Student: A lysine on a target loop sits between the antibody's VH and VL domains. The target is the capsid cement protein of Pseudoglutamicibacter cumminsii: MAMNQLYPEARHIAVAAPNAIESGDPVIIGGLAGVAQTTAGKGETVTIWLDGSYELPVSGTPKTGDVVSLKGKTLAVGTGTAFGVVITADQAAGTAEIVPLGAHNPAAVASS

The starting Fv is: VH: QVQLQQSGAELVRPGTSVKISCKASGYDSRKNWIGWVKQRPGHGLEWIGDILPLNGKTNYNEKFKGKATLTADTSSSTAYMQLSSLTSEDSAVYFCATDYGDGEYWGQGTTLTVSS VL: DIQMTQSSSSFSVSLGDRTTITCKASEDIFNNLAWFQQKPGNAPRLLISGANTLQTGVPSRFSGSGSGKDYTLSITSLQTEDVATYYCQQYYGGSYTFGGGTKLEIK

A model of the two together, with the target as the first chain:
């Protein structure tokens, strides 16, 4: 065990919210792409999940293996900051099962 | 063809409420956020909030909490914004807007005049 | 809220000239920046998103640049149809904000 280790696993983390965030939101905070577990106002601590899969609304017609990006609040295949990968899509429901990129989101860092 | 059609101009008295509609057509509006923007002469553009019709989830600019209430009716593909306790500061043009595909689409605007 | 500042409220520019419009965010917005054009009586029109991505149908004389807090819209070879008010908008957070606008006039 490293003497400087704070958490043995970082599957969900607490960070300062850069803006108001609601539970279930897809969020990008700097280089992190995940799903909010908690609701928080700007500057308050929000807990986000960096792994797992989540059913999220996705615009257009996503398909398995597509990378979806977040532009504002909209998830879609195309332009924006890369958020995660589609596992399955439910076109009738307008949603998809998405695995977020977590702490492995170099596209979010590179866009700065 | 994606289109947002807003309800017509309103002339109302202070202290009343008004409800502005935004009817979406040409796409699946359920899974796309519909945002609302206020424009007063000399004050530029202000984002009011948005709604995802699929689940009714809303976000509001703090300035407009208590002033604006956003709702959506998926069966009619129509989003609504209700403005309450109207004052002259609420006189403006109000727009709805949405992203779809690579494009962004705006309603034609609804002029609200609050006059005593 | 993230505040967006456009330092100039208006410019007078000659046809054919190059013009730049600047926008400053109060904090990093990581290129979550859009530029809009609005003519009187019309809804705003999206020109650029992601700080530098030109929307379909927008003339190539428009371009965007910048990063962090500082962003620029450039118009080369100004045309008469470019007379409008230009707004920047951040969409990094859940509460979007616009700059105050910059009105472009022909002298």
């Amino acid at each position: 065990m490293a003497m400087n280790q704070l958490y043995p696993e970082a599957r969900h983390i607490a960070v300062a919210a850069p803006n108001a965030i609601e539970s279930g939101d897809p969020v990008i905070i700097g280089g992190l792409a995940g799903v909010a577990q908690t609701t928080a106002g700007k500057g308050e601590t929000v807990t986000i999940w960096l792994d797992g899969s989540y059913e999220l609304p996705v615009s257009g017609t996503p398909k398995t293996g597509d990378v979806v990006s977040l532009k504002g609040k909209t998830l879609a295949v195309g332009t924006g900051t890369a958020f995660g990968v589609v596992i399955t899509a439910d076109q009738a429901a307008g949603t998809a099962e998405i695995v977020p990129l977590g702490a492995h989101n170099p596209a979010a860092v590179a866009s700065s | 063809q994606v289109q947002l059609q807003q309800s017509g101009a309103e002339l109302v008295r202070p202290g009343t409420s008004v409800k502005i509609s935004c009817k979406a057509s040409g796409y699946d509006s359920r899974k796309n956020w519909i945002g609302w923007v206020k424009q007063r002469p000399g004050h530029g553009l202000e984002w009011i909030g948005d709604i995802l019709p699929l689940n009714g989830k809303t976000n509001y600019n703090e300035k407009f909490k208590g002033k604006a209430t956003l709702t959506a009716d998926t069966s009619s593909s129509t989003a609504y914004m209700q403005l309450s306790s109207l004052t002259s500061e609420d006189s403006a043009v109000y727009f709805c807007a949405t992203d779809y595909g690579d494009g962004e689409y705006w309603g034609q605007g609804t002029t609200l005049t609050v006059s005593s | 809220d993230i505040q967006m500042t456009q330092s100039s409220s208006s410019f007078s520019v000659s046809l054919g000239d190059r013009t730049t419009i600047t926008c400053k965010a109060s904090e990093d917005i990581f290129n979550n920046l859009a530029w809009f054009q609005q003519k009187p009586g019309n809804a705003p029109r999206l020109l650029i998103s992601g700080a530098n991505t030109l929307q379909t149908g927008v003339p190539s004389r428009f371009s965007g640049s910048g990063s962090g807090k500082d962003y620029t819209l450039s118009i080369t070879s100004l045309q008469t149809e470019d007379v409008a008010t230009y707004y920047c908008q951040q969409y990094y957070g859940g509460s979007y904000t616009f700059g105050g606008g910059t009105k472009l006039e022909i002298k």

What surrounds that lysine?

Tutor: Target Lys73 forms a salt bridge with VH Asp50 and hydrogen bonds with VH Trp33, VL Gly94 and VL Tyr96. Numbering runs sequentially along each chain, without an antibody scheme. All structures and effects here come from computation, not experiment. Each candidate is built on the best design so far, the parent sequence, and compared with it.

Student: Does swapping VH asparagine 32 to threonine and VL tyrosine 92 to aspartate leave less affinity?

Tutor: Yes, far less is predicted. VH Asn32 hydrogen-bonds to target Ser59, and VL Tyr92 rests against target Pro18. The candidate has no reliable placement, so neither swap can be singled out.

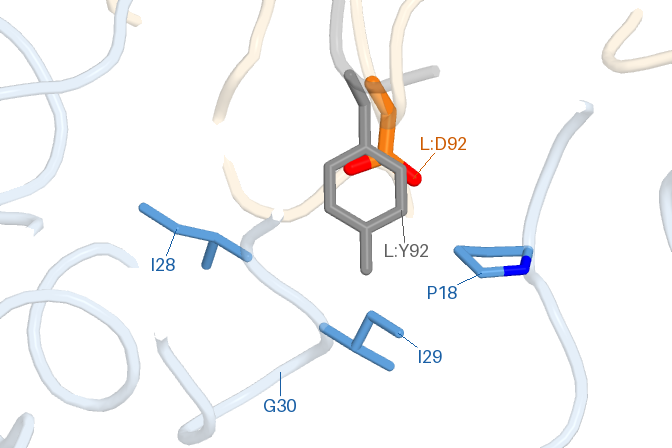
VL tyrosine 92 to aspartate, overlaid on the parent pose near target Pro18, with the old side chain gray, the new orange and target residues blue. Dashes in these pictures mark polar contacts in a single prediction; the text goes by what most predictions agree on, which may be fewer bonds.

Student: Estimate what VH leucine 54 to phenylalanine with VL phenylalanine 30 to serine does to binding.

Tutor: It likely impairs it greatly. VH Leu54 meets target Pro57, while VL Phe30 grazes target Gly30 and Ser111. The new arrangement is too uncertain to explain the drop.

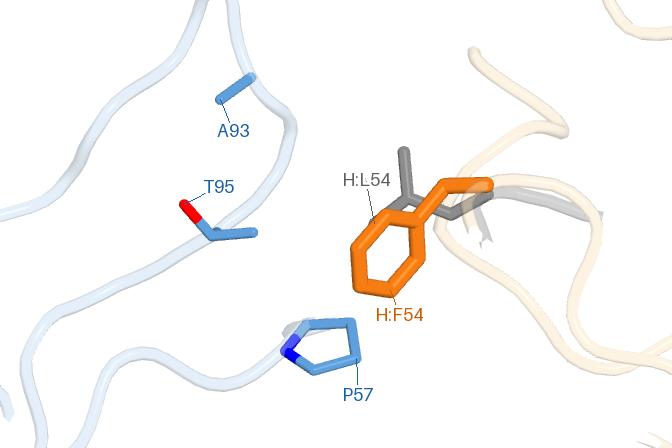
VH leucine 54 to phenylalanine, beside target Pro57, Ala93 and Thr95.

Student: Would VL phenylalanine 30 to aspartate plus VL tyrosine 96 to isoleucine strengthen the grip?

Tutor: No, the predicted grip weakens sharply. Isoleucine lacks the hydroxyl that lets VL Tyr96 hydrogen-bond to target Lys73. That may matter, but paired swaps and an unresolved pose leave it open.

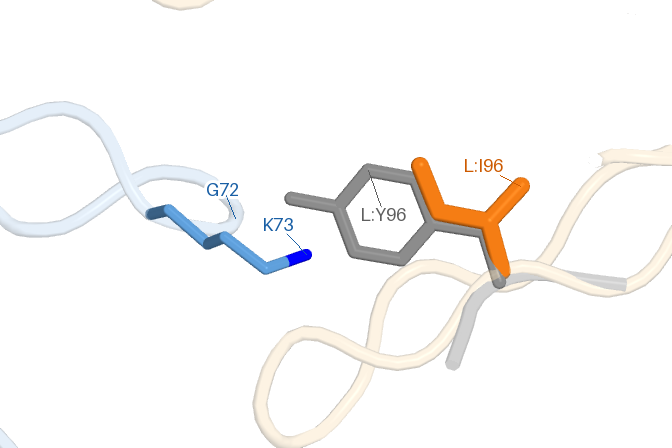
VL tyrosine 96 to isoleucine, overlaid on the parent pose near target Gly72 and Lys73.

Student: Is affinity lower with VL glycine 93 to asparagine and VL tyrosine 96 to tryptophan?

Tutor: Yes, much lower in the model. VL Gly93 only brushes target Asn19, and VL Tyr96 lies against target Gly72. Larger residues might crowd this region, though no dependable structure confirms it.

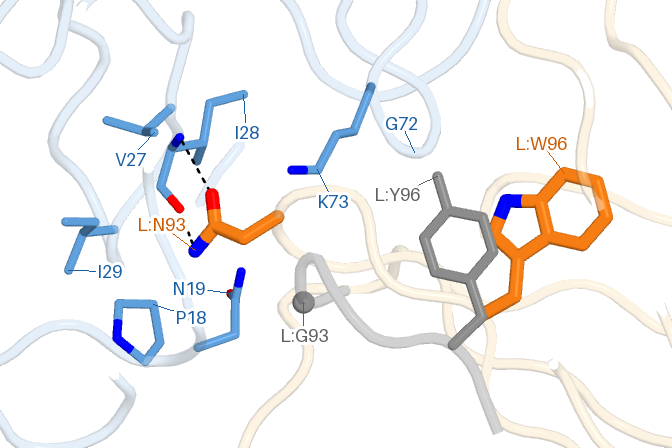
VL glycine 93 to asparagine and tyrosine 96 to tryptophan, near target Asn19, Gly72 and Lys73.

Student: How about VL glycine 93 to lysine, again with VL tyrosine 96 to tryptophan?

Tutor: That likely impairs binding severely, and the pose is again uncertain. The shared tryptophan, which removes the hydroxyl beside target Lys73, is a suspect, but both candidates also give up a flexible glycine.

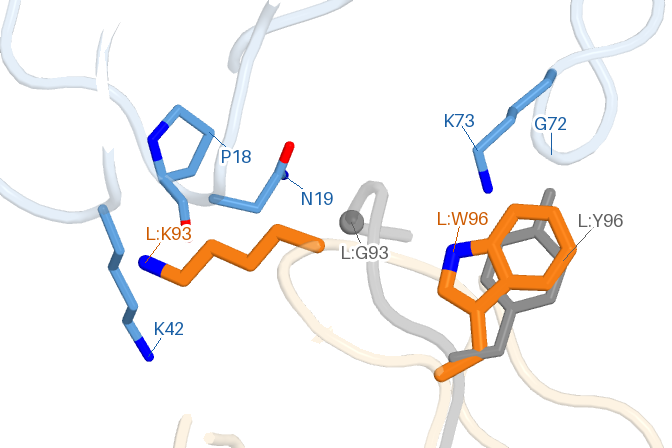
VL glycine 93 to lysine and tyrosine 96 to tryptophan, overlaid on the parent pose near target Asn19 and Lys73.

Student: Would VL tyrosine 92 to histidine alone tighten the hold?

Tutor: No, the modelled hold is far weaker. No clear pose emerges, but the smaller, more polar ring plausibly replaces tyrosine's packing against target Pro18 poorly.

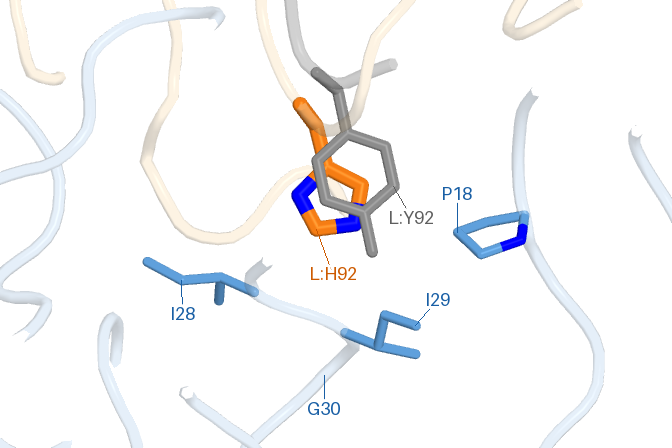
VL tyrosine 92 to histidine, near target Pro18, Ile28 and Gly30.

Student: Does VH asparagine 59 to aspartate with VL tyrosine 91 to valine retain less affinity?

Tutor: Yes, far less is expected. VH Asn59 touches target Lys73, and VL Tyr91 covers target Lys71 and Gly72. An acid beside lysine looks attractive, while valine sacrifices a broad ring. Without a trustworthy pose, neither effect is established.

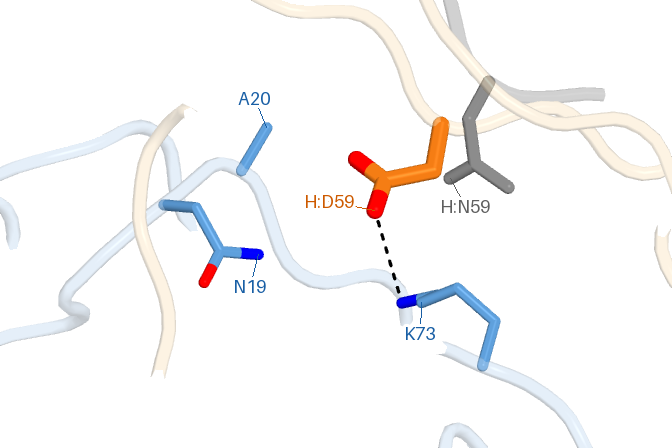
VH asparagine 59 to aspartate, near target Asn19, Ala20 and Lys73.

Student: Estimate the effect of VH arginine 30 to histidine with VL glycine 94 to arginine.

Tutor: It likely impairs binding. VH position 30 loses its hydrogen bond to the backbone of target Ala92. VL Arg94 keeps the backbone bond to target Lys73 and adds salt bridges to target Glu22 and Asp25, so extra charge pairs do not guarantee a gain.

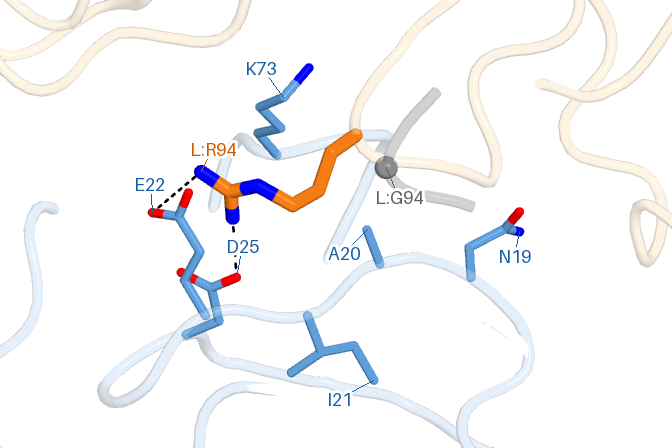
VL glycine 94 to arginine, near target Glu22, Asp25 and Lys73.

Student: Would VL phenylalanine 30 to tyrosine and VL asparagine 31 to leucine strengthen binding?

Tutor: No, predicted binding weakens. VL Asn31 hydrogen-bonds to the backbone of target Ser111, which leucine's side chain cannot do. That is only a possible cause, as the candidate's contacts are uncertain.

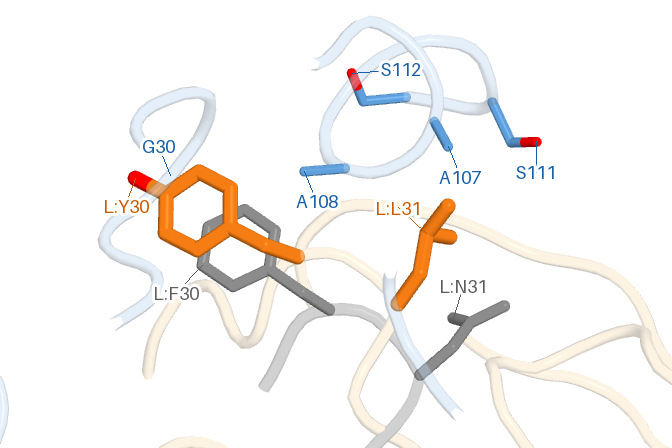
VL phenylalanine 30 to tyrosine and asparagine 31 to leucine, near target Gly30, Ala108 and Ser111.

Student: Does affinity fall with VH arginine 30 to glutamine and VL tyrosine 91 to valine?

Tutor: Yes, computed affinity falls steeply, with no settled pose. Both candidates carrying this valine fare badly, suggesting that the ring against target Lys71 and Gly72 matters, although neither isolates it.

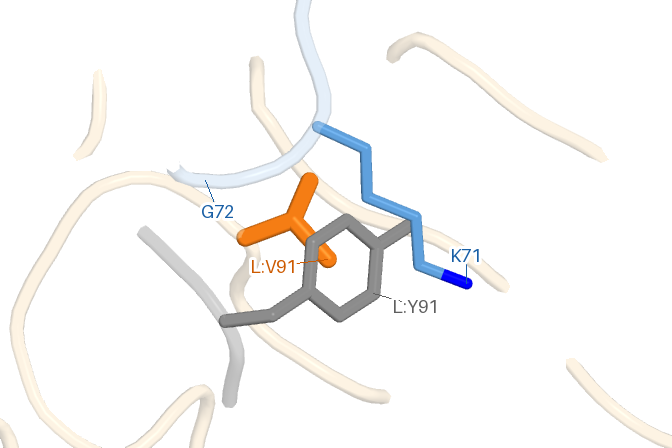
VL tyrosine 91 to valine, beside target Lys71 and Gly72.

Student: Does VH asparagine 59 to leucine with VL serine 49 to isoleucine improve, impair or maintain binding?

Tutor: It likely impairs it. VH Leu59 still meets target Lys73, and the framework VL Ile49 makes fuller contact with target Lys71. Hydrogen bonds appear to target Lys42 and Thr81, but Lys73 loses packing from VH Asp50 and its backbone's bond with VL Tyr96, perhaps outweighing those gains.

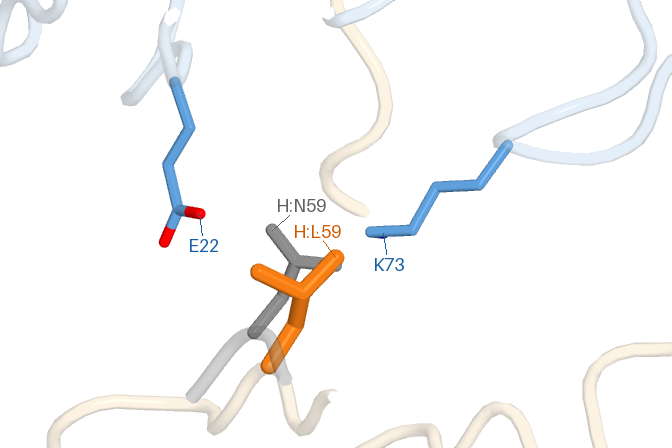
VH asparagine 59 to leucine, near target Glu22 and Lys73.

Student: Would VH lysine 57 to tyrosine with VL phenylalanine 30 to aspartate strengthen the grip?

Tutor: Yes, predicted binding strengthens, and this becomes the parent sequence. VH position 57 trades a salt bridge with target Asp25 for packing on target Pro57, and aromatic rings generally suit proline. VL Asp30 only skims target Thr81 and Ala108. The pose shifts, bringing VH Trp33 onto target Pro57 and Ser59, while VH Arg30 loses its bond to target Ala92.

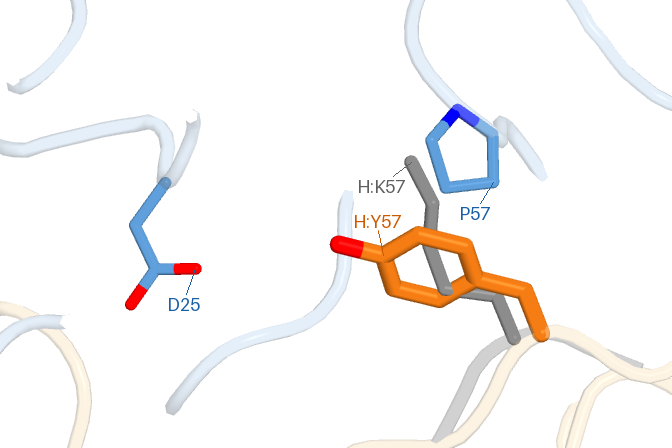
VH lysine 57 to tyrosine near target Asp25 and Pro57, with the old binder overlaid on the new pose.

Student: Does reverting VH tyrosine 57 to lysine leave less affinity?

Tutor: Yes, far less is predicted. The ring on target Pro57 is gone, and no reliable pose remains. Because VL Asp30 stays, this isolates the tyrosine as important to this parent sequence.

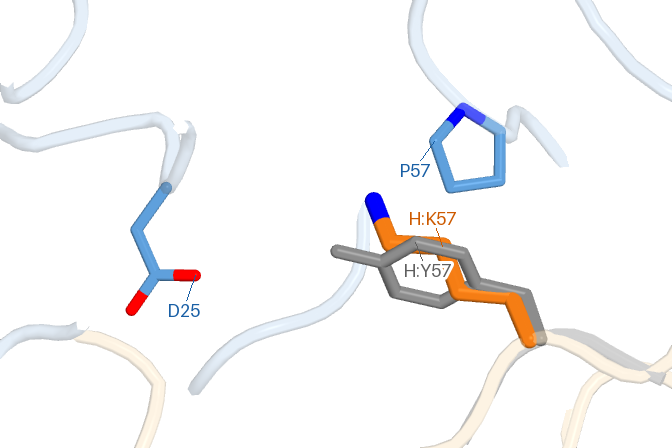
VH tyrosine 57 to lysine, overlaid on the parent pose near target Asp25 and Pro57.

Student: What is your estimate for VH aspartate 99 to glutamate with VL glycine 94 to alanine?

Tutor: It likely impairs binding greatly. In the parent sequence, VH Asp99 forms a salt bridge with target Lys71, and VL Gly94 bonds backbone to backbone with target Gly72. Each swap adds just one carbon, hinting at a tight fit, but the new geometry is unresolved.

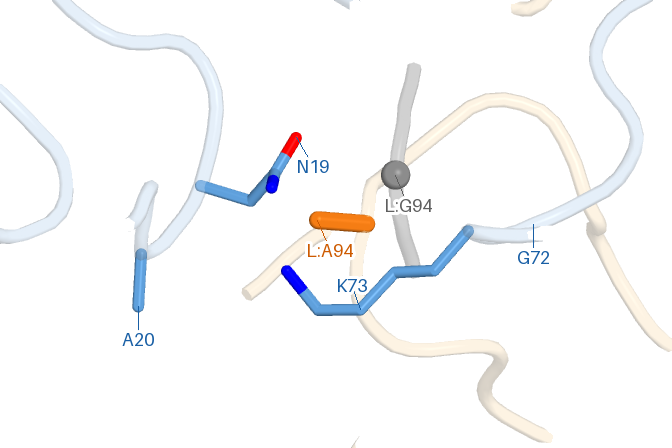
VL glycine 94 to alanine, overlaid on the parent pose near target Gly72 and Lys73.

Student: Would VH leucine 52 to phenylalanine and VH tyrosine 57 to glutamine tighten the hold?

Tutor: No, the modelled hold weakens. Both positions leave target Pro57 as the antibody adopts a different pose. VH Phe52 lies against target Val67, and VH Gln57 hydrogen-bonds to target Asp66 and Val67, apparently a poorer exchange.

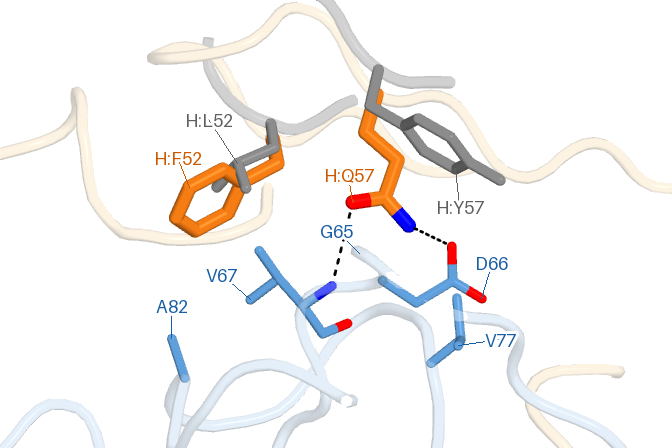
VH leucine 52 to phenylalanine and tyrosine 57 to glutamine near target Asp66 and Val67, with the old binder overlaid on the new pose.

Student: Is less affinity retained with VH tryptophan 33 to tyrosine and VH leucine 54 to lysine?

Tutor: Yes, much less is expected. VH Trp33 spans target Pro57, Ser59 and Thr74 and bonds to the backbone of Leu75; in a shifted pose, tyrosine meets only target Lys73. VH Leu54 covers target Ala92 through Gly94, whereas lysine finds no lasting partner. Either loss could contribute.

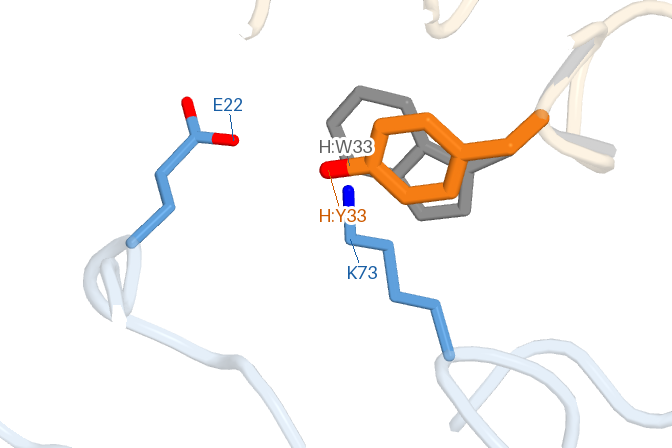
VH tryptophan 33 to tyrosine near target Glu22 and Lys73, with the old binder overlaid on the new pose.

Student: Estimate how VH asparagine 32 to tyrosine affects binding.

Tutor: It likely improves it, and the swap joins the parent sequence. The asparagine now only grazes target Ser59, whereas tyrosine packs against target Gly60, whose lack of a side chain probably lets the ring lie close. The gain comes despite VL Gly94 losing its bond to target Gly72.

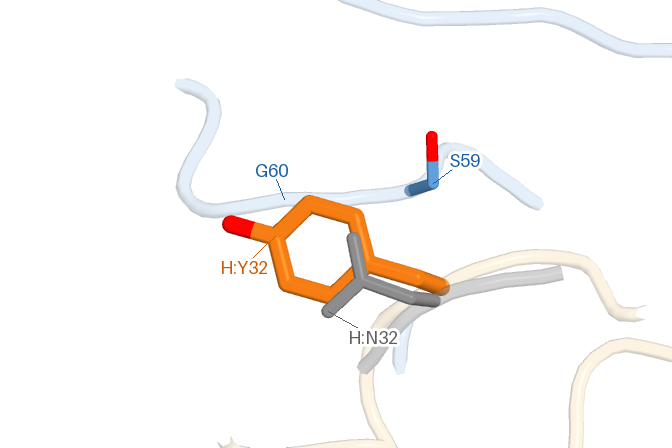
VH asparagine 32 to tyrosine, beside target Ser59 and Gly60.

Student: Would VL aspartate 30 to phenylalanine with VL tyrosine 96 to proline strengthen the grip?

Tutor: Yes, the predicted grip strengthens, and both swaps are kept. VL Asp30 merely brushes target Ala107, while phenylalanine covers the nonpolar target residues Gly30, Ala108 and Val109. VL Pro96 keeps contact with target Gly72 but gives up tyrosine's packing and hydrogen bond at target Lys71. VH Asn59 and Tyr60 gain hydrogen bonds to target Lys73. Neither swap can take sole credit.

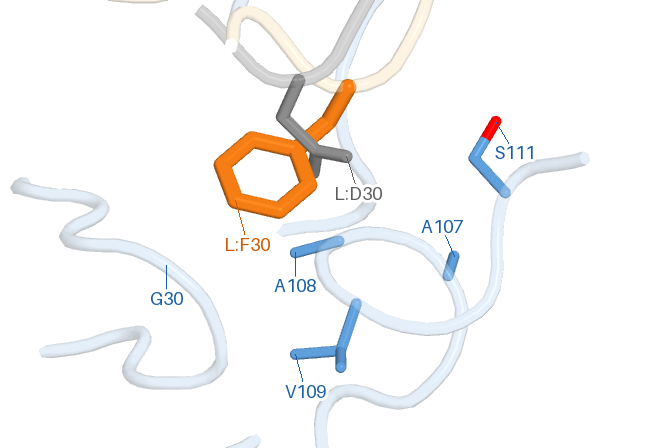
VL aspartate 30 to phenylalanine, near target Gly30, Ala108 and Val109.

Student: Which design is best overall?

Tutor: That one, predicted to bind far better than the start. It carries VH Tyr32, VH Tyr57 and VL Pro96, with VL Phe30 restored: VH: QVQLQQSGAELVRPGTSVKISCKASGYDSRKYWIGWVKQRPGHGLEWIGDILPLNGYTNYNEKFKGKATLTADTSSSTAYMQLSSLTSEDSAVYFCATDYGDGEYWGQGTTLTVSS VL: DIQMTQSSSSFSVSLGDRTTITCKASEDIFNNLAWFQQKPGNAPRLLISGANTLQTGVPSRFSGSGSGKDYTLSITSLQTEDVATYYCQQYYGGSPTFGGGTKLEIK

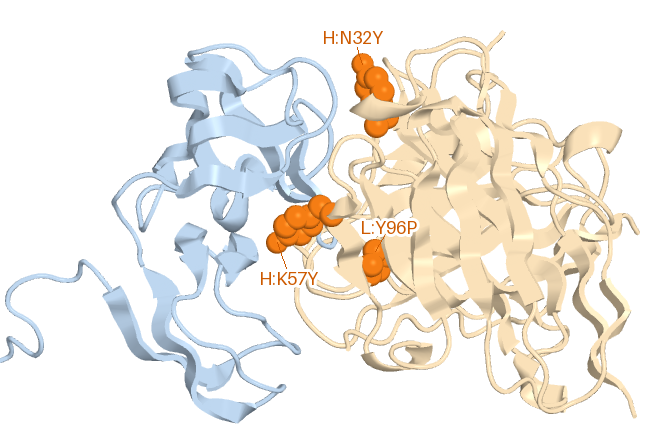
The final complex, with the target pale blue, the binder pale orange and side chains differing from the start as orange spheres.

Student: What does this target want from a binder?

Tutor: The predictions favor aromatic and nonpolar packing: VH Trp33, Leu52 and Tyr57 around target Pro57, VH Tyr32 on target Gly60, and VH Leu54 on target Ala92 and Ala93. In VL, they favor Phe30 by target Ala108 and Val109, Tyr91 on target Lys71, and Tyr92 on target Ile28. The target's lysines also take polar partners, with acidic VH Asp99 and Glu104 at Lys71 and hydrogen bonds from VH Asn59 and Tyr60 at Lys73. VL position 96 can be a compact proline in this setting.

The clearest things to avoid are lysine at VH 57 and histidine at VL 92. With less certainty, since the swaps come in pairs, the predictions also discourage shrinking VH Trp33 or VL Tyr91, putting lysine at VH 54, and enlarging VL Gly93 or Gly94.